Design review of a minibinder against HapK

The target was the REDY-like protein HapK from Algoriphagus.

Target sequence: MKKVIITAKVEDSAKWEEGFRTHGELFKRQTCASPIHISIQEGNEVALIFEVENLDTYMKILETEGPAAMANDGVIRETVKIFVMDKEFHL

Starting binder sequence: SIRVSDEDADAIARVFSRVAAREPKKVGVESADELVDLFARNLDDPTVRFNISWAFAEGAVEEGVEDIAPLSETFMRLLRAGELKRVLRERGLQ

Co-folded model of the target and the binder:
């Protein structure tokens, strides 16, 4: 499985979370594993960390359905960063 | 060739008019035609595809489009096929 981190600024954190919590079926189709962990910070910043079973499926559906969901949730497009973890440090 | 219903073509034209009102300044082009050319040239980059789809989705929200994802998919197919300008010209005066 691939680990993914997404960070962004949003117009309104409460409205963002309300909309985000309605996307469970979308995330399942994107092969996201439960749970998706979220952090909501002062200044309307959000962060997500989750795992995906199939990164290609995740990205294809994100490309076609993600923008509508994010636009409706008030995500500020220019602020989005997506990190796919590809390196490890073993203690 | 891509088949597009009159309804979808009209909706795409309305949504893209909003994109063309603001996106050229953000990306440093001067016209809707130049914007379409810039988009079409960069479709191999998944980050660019994502940003184009998002700009379209923002316009679609503003236009009150109920089912944005299928419309955005049709928009992206027109763009990739080089048919978007033709569709926009046929409907941009409505």
């Amino acid at each position: 499985m691939k680990k993914v981190i997404i960070t962004a600024k949003v117009e309104d954190s409460a409205k963002w979370e309300e909309g985000f919590r309605t996307h469970g079926e979308l995330f399942k189709r994107q092969t996201c594993a439960s749970p998706i962990h979220i952090s909501i910070q002062e200044g309307n910043e959000v962060a997500l960390i989750f795992e995906v079973e199939n990164l290609d499926t995740y990205m294809k559906i994100l490309e076609t359905e993600g923008p509508a969901a994010m636009a409706n949730d008030g995500v500020i497009r220019e602020t989005v960063k997506i990190f796919v973890m590809d390196k490890e440090f073993h203690l | 060739s891509i088949r597009v219903s009159d309804e979808d073509a009209d909706a795409i034209a309305r949504v893209f008019s909003r994109v063309a009102a603001r996106e050229p300044k953000k990306v440093g082009v001067e016209s809707a035609d130049e914007l379409v050319d810039l988009f079409a040239r960069n479709l191999d980059d998944p980050t660019v595809r994502f940003n184009i789809s998002w700009a379209f989705a923002e316009g679609a929200v503003e236009e009150g489009v109920e089912d944005i994802a299928p419309l955005s998919e049709t928009f992206m197919r027109l763009l990739r096929a080089g048919e978007l300008k033709r569709v926009l010209r046929e409907r941009g005066l409505q």

All structures and binding effects here were computed, not measured, and may be mistaken.

1. Leucine in place of Phe50 and valine in place of Glu58, both in binder helix 3, decreased predicted affinity. Phe50 had rested against the target's Leu62, Glu63, Pro67 and Met70, and Glu58 had formed a salt bridge with target Arg77. The variant could not be placed reliably on the target. Losing the ring, the charge or both could have been responsible, and the starting design remained the running best.

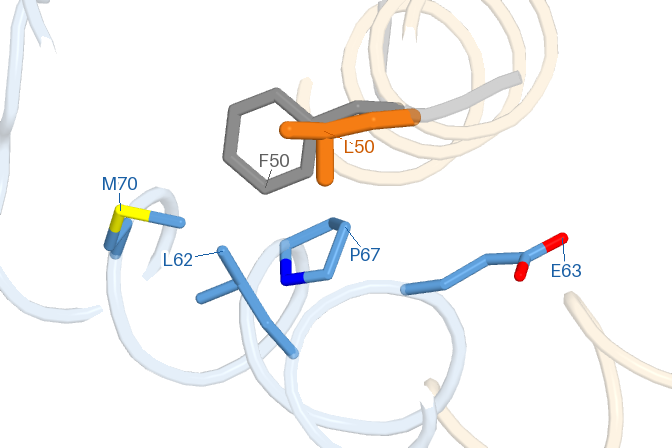
Leucine in place of Phe50 near target Leu62, Glu63, Pro67 and Met70, with the old side chain gray, the new one orange and the target's residues blue. Here and below, any dashes link polar atoms that lie close in one sampled model; the text follows the consensus of the predictions, so the two can differ.

2. Tyrosine in place of Glu23, in binder helix 1, gave a predicted loss and was dropped. Like Glu58, this glutamate had paired with target Arg77. The variant had no dependable binding position, perhaps because a neutral ring could not supply the negative charge that complemented the arginine.

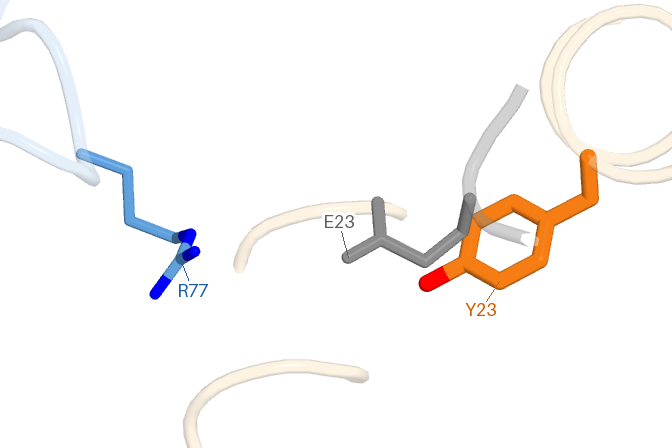
Tyrosine in place of Glu23, shown with target Arg77.

3. Glycine in place of Ser53, in binder helix 3, increased predicted affinity. The serine had lain against target Pro67, whereas glycine only grazed Pro67 and Glu63, and the binder shifted. Binder Pro46 gained contact with the target's Met59, Ile82 and Val84, while binder Trp54, Val61 and Ile68 lost contact with target Val80, Ala71 and Ala68, respectively. Removing the side chain may have let the helix settle into a better fit along this hydrophobic surface. The variant became the running best.

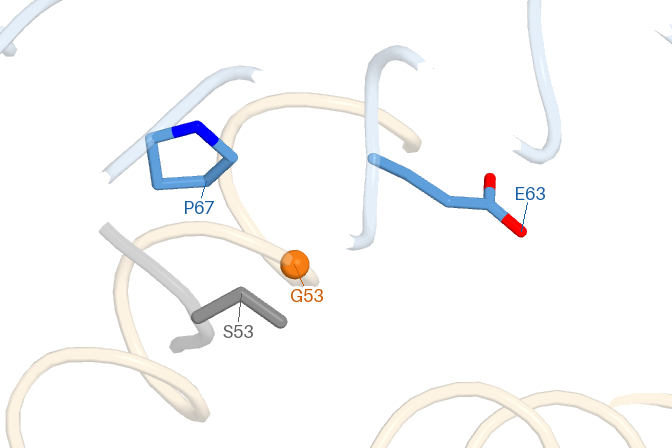
Glycine in place of Ser53, shown with target Glu63 and Pro67.

4. With arginine in place of Glu23 and leucine in place of Glu58, the binder suffered a large predicted loss. Both glutamates had formed salt bridges with target Arg77, and the modelled complex became uncertain without them. The edits removed negative charge and added a potentially repulsive positive one, though their separate costs were unknown. Neither was kept.

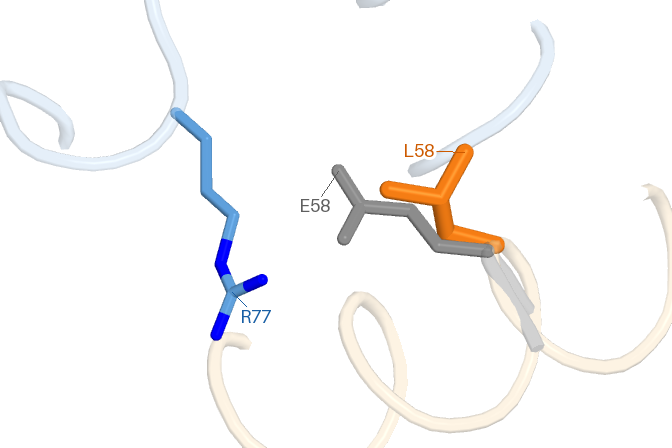
Leucine in place of Glu58 near target Arg77, with the variant laid onto the earlier design's pose.

5. Arginine in place of Glu58, on its own, made a much poorer predicted binder and was discarded. A residue that had attracted target Arg77 now carried the same charge, and no convincing binding position emerged. This single edit suggested that the binder needed the acid at 58 even with Glu23 still present.

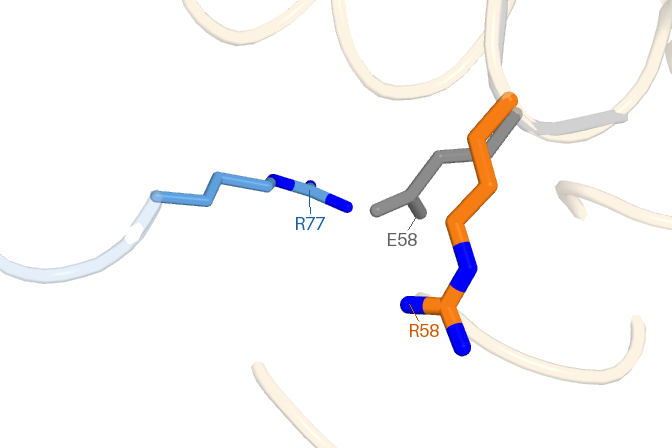
Arginine in place of Glu58 beside target Arg77, with the variant superimposed on the earlier design's pose.

6. Glutamate in place of Arg49, in binder helix 3, and glycine in place of Ala69, in helix 4, sharply decreased predicted affinity. Arg49 had lain along target Met59 and Glu63, forming a salt bridge with the latter, while Ala69 had only brushed target Thr64 and Glu65. The variant's placement was unreliable. An acid facing Glu63 was a plausible cause, but glycine could also have loosened helix 4. Both edits were set aside.

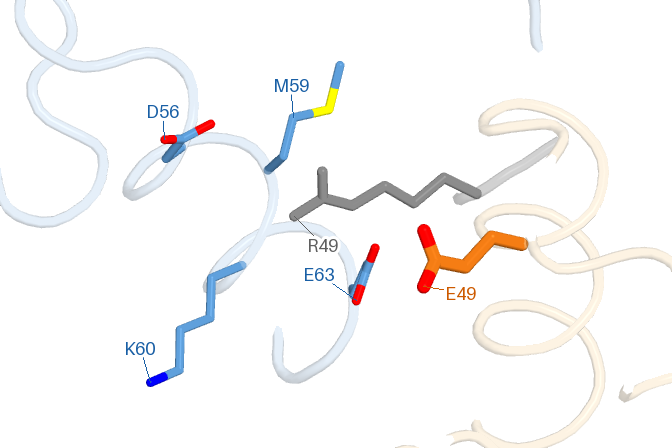
Glutamate in place of Arg49, shown with target Asp56, Met59, Lys60 and Glu63.

7. Tyrosine in place of Phe50 and glycine in place of Ala55, both in binder helix 3, brought a large predicted loss. In the running best, Phe50 sat among the target's Leu62, Gly66, Pro67, Met70, Val80 and Ile82, and Ala55 just reached target Arg77. No trustworthy complex was obtained. A hydroxyl may have suited that nonpolar patch badly, or another glycine may have weakened the helix. The pair was not carried forward.

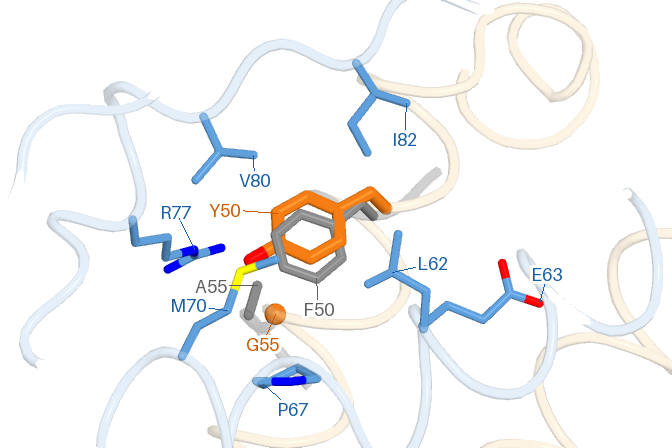
Tyrosine in place of Phe50 and glycine in place of Ala55, with target residues including Leu62, Pro67, Met70, Arg77 and Ile82.

8. Glutamine in place of Arg49 lowered predicted affinity greatly. It still lay against target Met59 and Glu63, but the salt bridge to Glu63 became a neutral hydrogen bond, and binder Asn51 lost its hydrogen bond to target Arg77. Since the packing at 49 survived, the positive charge appeared to be what mattered, consistent with variant 6. Arg49 stayed.

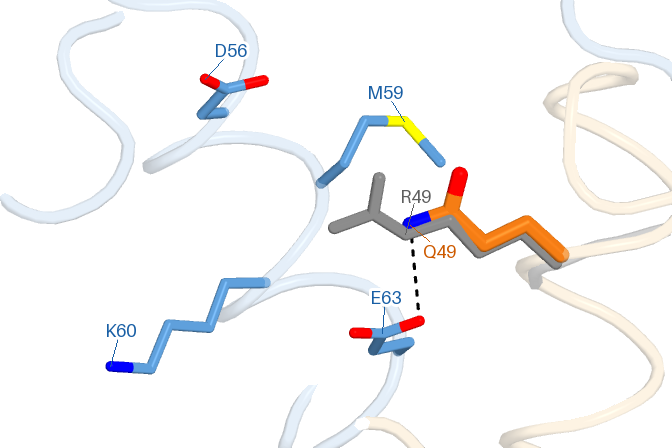
Glutamine in place of Arg49, alongside target Asp56, Met59, Lys60 and Glu63.

9. Isoleucine in place of Trp54, in binder helix 3, produced a far poorer predicted binder. The tryptophan had spread across the target's Pro67, Met70, Ala71, Val75 and Arg77, and without it the binding position was unresolved. Hydrophobicity alone seemed insufficient here, as a short, branched side chain could not offer the flat face of an aromatic ring. The edit was dropped.

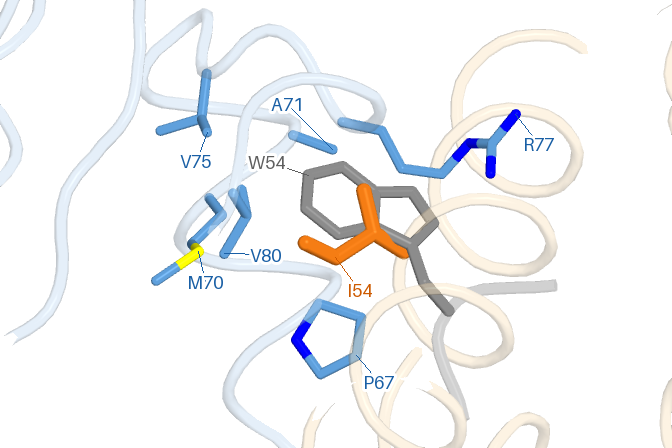
Isoleucine in place of Trp54, with target Pro67, Met70, Ala71, Val75, Arg77 and Val80.

10. Methionine in place of Glu23 and leucine in place of Lys26, both in binder helix 1, led to a steep decrease in predicted affinity. Glu23 had paired with target Arg77, while Lys26 had held a like charge close to it. The variant could not be positioned with confidence. Any relief from removing the lysine's repulsion was apparently outweighed, possibly by the missing salt bridge, and neither edit was retained.

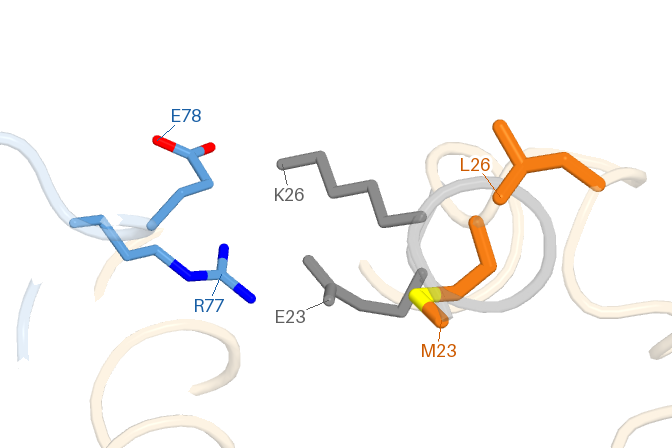
Methionine in place of Glu23 and leucine in place of Lys26 near target Arg77 and Glu78, with the variant overlaid on the earlier design's pose.

11. Proline in place of Glu23 caused a large predicted loss. The salt bridge with target Arg77 gave way to no lasting contact at all. Binder Lys26 was no longer near Arg77, Asn51 lost its hydrogen bond to it, and Thr47 came away from target Lys81. Besides removing the charge, proline may have distorted helix 1. The running best was unchanged.

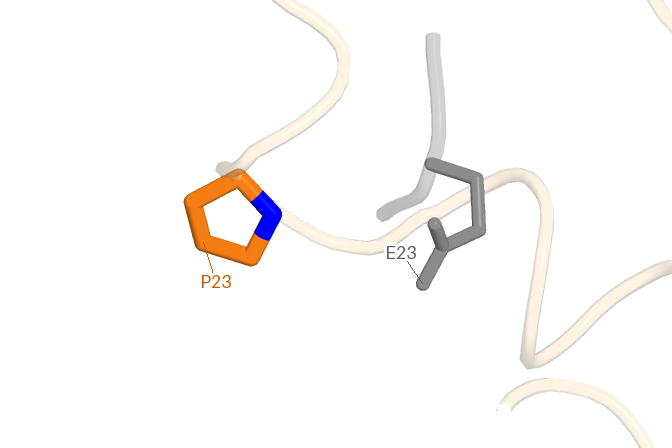
Proline in place of Glu23, with the old binder laid onto the new pose and no target residue close enough to be drawn.

12. With leucine in place of Met76, in binder helix 4, predicted affinity fell markedly. Methionine had leaned against target Glu63, and the variant had no well-defined position on the target. That modest contact did not explain so large an effect, although a branched side chain might have fitted less well than flexible methionine. Met76 was retained.

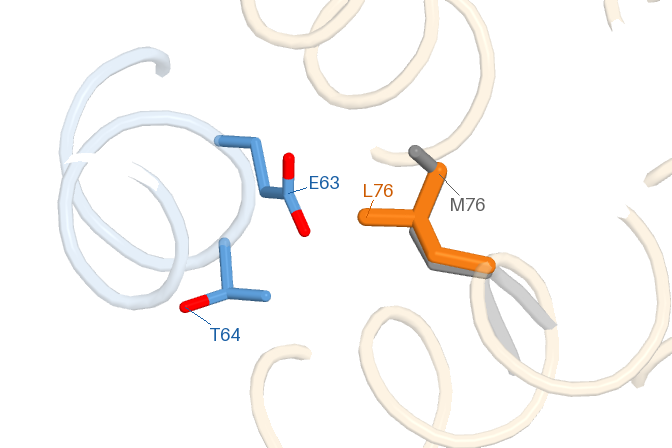
Leucine in place of Met76 near target Glu63 and Thr64, with the variant laid onto the earlier design's pose.

13. Threonine in place of Phe50 made a much poorer predicted binder and was not kept. The ring had occupied the target patch running from Leu62 and Pro67 to Val80 and Ile82, and the new complex was too uncertain to assign contacts. Threonine may have brought a hydroxyl into nonpolar surroundings, and its branching near the backbone tends to disfavor a helix.

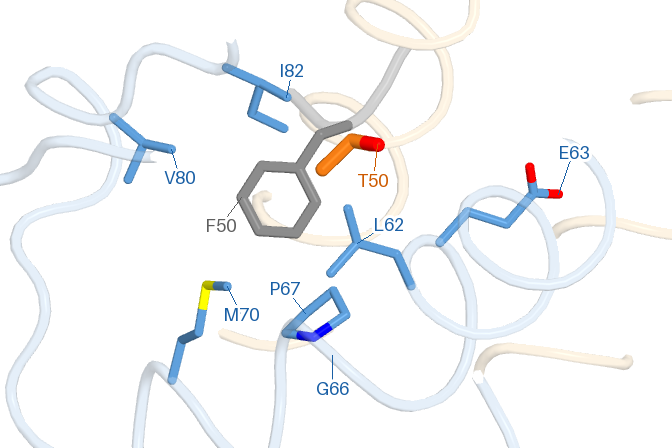
Threonine in place of Phe50, among target Leu62, Glu63, Gly66, Pro67, Met70, Val80 and Ile82.

14. Phenylalanine in place of Trp54 and tyrosine in place of Ala57, both in binder helix 3, gave a large predicted gain. Phe54 kept the tryptophan's contacts with target Pro67, Ala71 and Arg77 but no longer reached Met70 or Val75. Tyr57 covered target Ala68 as well as Pro67, which the alanine had touched. Elsewhere, binder Thr47 lost contact with target Lys81, and Asn51 lost its hydrogen bond to Arg77. Neighboring rings may have enclosed Pro67 well, since proline stacks readily against aromatic faces, but the edits were not tested separately. Both entered the running best.

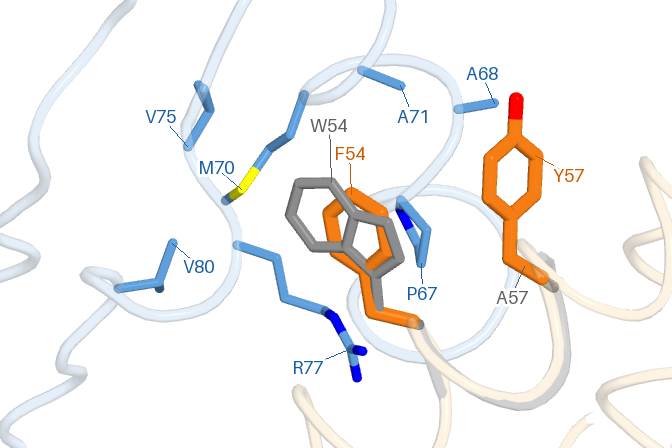
Phenylalanine in place of Trp54 and tyrosine in place of Ala57, with target residues including Pro67, Ala68, Met70, Ala71 and Arg77.

15. Isoleucine in place of Asn51 and tryptophan in place of Phe54, both in binder helix 3, increased predicted affinity. Asn51 had by then made only glancing contact with target Arg77, whereas isoleucine nestled against it, possibly using the arginine's nonpolar stem. The restored tryptophan regained target Met70 and Val75. Binder Phe50 also picked up target Gly66, and Ala69 closed against target Glu65. Either edit could have driven the gain, and both were carried forward. With Trp54 back, the whole advance over variant 3 rested on Ile51 and Tyr57 together.

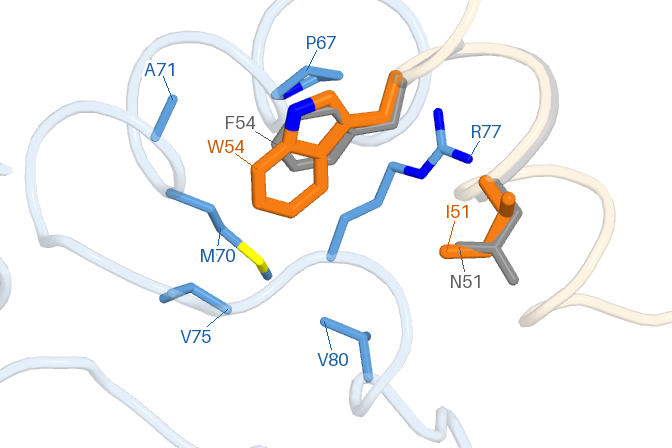
Isoleucine in place of Asn51 and tryptophan in place of Phe54, with target Pro67, Met70, Ala71, Val75, Arg77 and Val80.

16. Alanine in place of Phe50 left predicted affinity essentially unchanged. The ring's broad contact with the target shrank to light touches on Met59, Leu62 and Ile82, and binder Ala69 lost target Glu65. The contacts did not explain why this cost so little. Perhaps Ile51, Trp54 and Tyr57 now held the interface well enough for a small, nonpolar, helix-favoring residue to suffice. The running best kept Phe50.

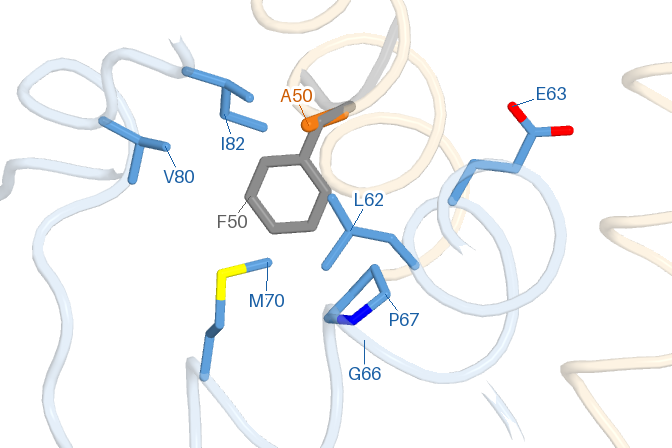
Alanine in place of Phe50, shown with target Leu62, Glu63, Gly66, Pro67, Met70, Val80 and Ile82.

17. Tyrosine in place of Phe50, this time alone, resulted in a predicted loss. It retained target Met70, Val80 and Ile82 but gave up Leu62, Gly66 and Pro67, and binder Ala69 again lost target Glu65. Because alanine had been tolerated, reduced contact was unlikely to be the whole cause. More probably, the added hydroxyl was awkward to accommodate in this nonpolar site. The edit was dropped.

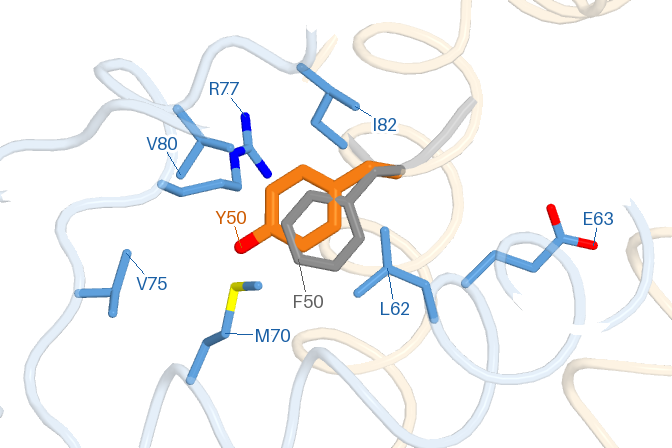
Tyrosine in place of Phe50, with target Leu62, Glu63, Met70, Val75, Arg77, Val80 and Ile82.

Variant 15 was the best design overall, a far better predicted binder than the start, with a confidently modelled interface. It carried isoleucine in place of Asn51, glycine in place of Ser53 and tyrosine in place of Ala57.

Final binder sequence: SIRVSDEDADAIARVFSRVAAREPKKVGVESADELVDLFARNLDDPTVRFIIGWAFYEGAVEEGVEDIAPLSETFMRLLRAGELKRVLRERGLQ

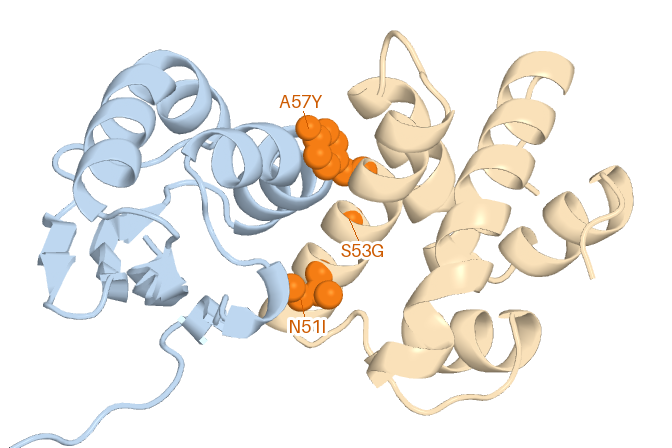
The whole final complex, with the target pale blue, the binder pale orange and the side chains that differ from the start as orange spheres.

The predictions favored a binder that laid helix 3 across the target's hydrophobic surface around Pro67 and Met70. On the binder, they favored glycine over serine at 53 and an aromatic ring at 54, where tryptophan and phenylalanine both appeared in improved designs and isoleucine fared badly. Tyr57 over target Pro67 and Ala68 and Ile51 against target Arg77 were favored together, though neither was tested alone. Binder position 50 accepted phenylalanine or, in the final background, alanine, while the hydroxyl-bearing threonine and tyrosine were disfavored. Binder Pro46 and Thr47 extended the interface to the target strand bearing Lys81, Ile82 and Val84, but were never varied.

Around this core, the predictions favored complementary charges: binder Glu23 and Glu58 facing target Arg77, and binder Arg49 facing target Glu63. Every variant that neutralized or reversed one of these had lower predicted affinity, even when a hydrogen bond replaced the salt bridge. The changes to avoid were therefore giving up those charges, removing the ring at 54, adding a hydroxyl at 50 and, for less clear reasons, putting leucine in place of the binder's Met76.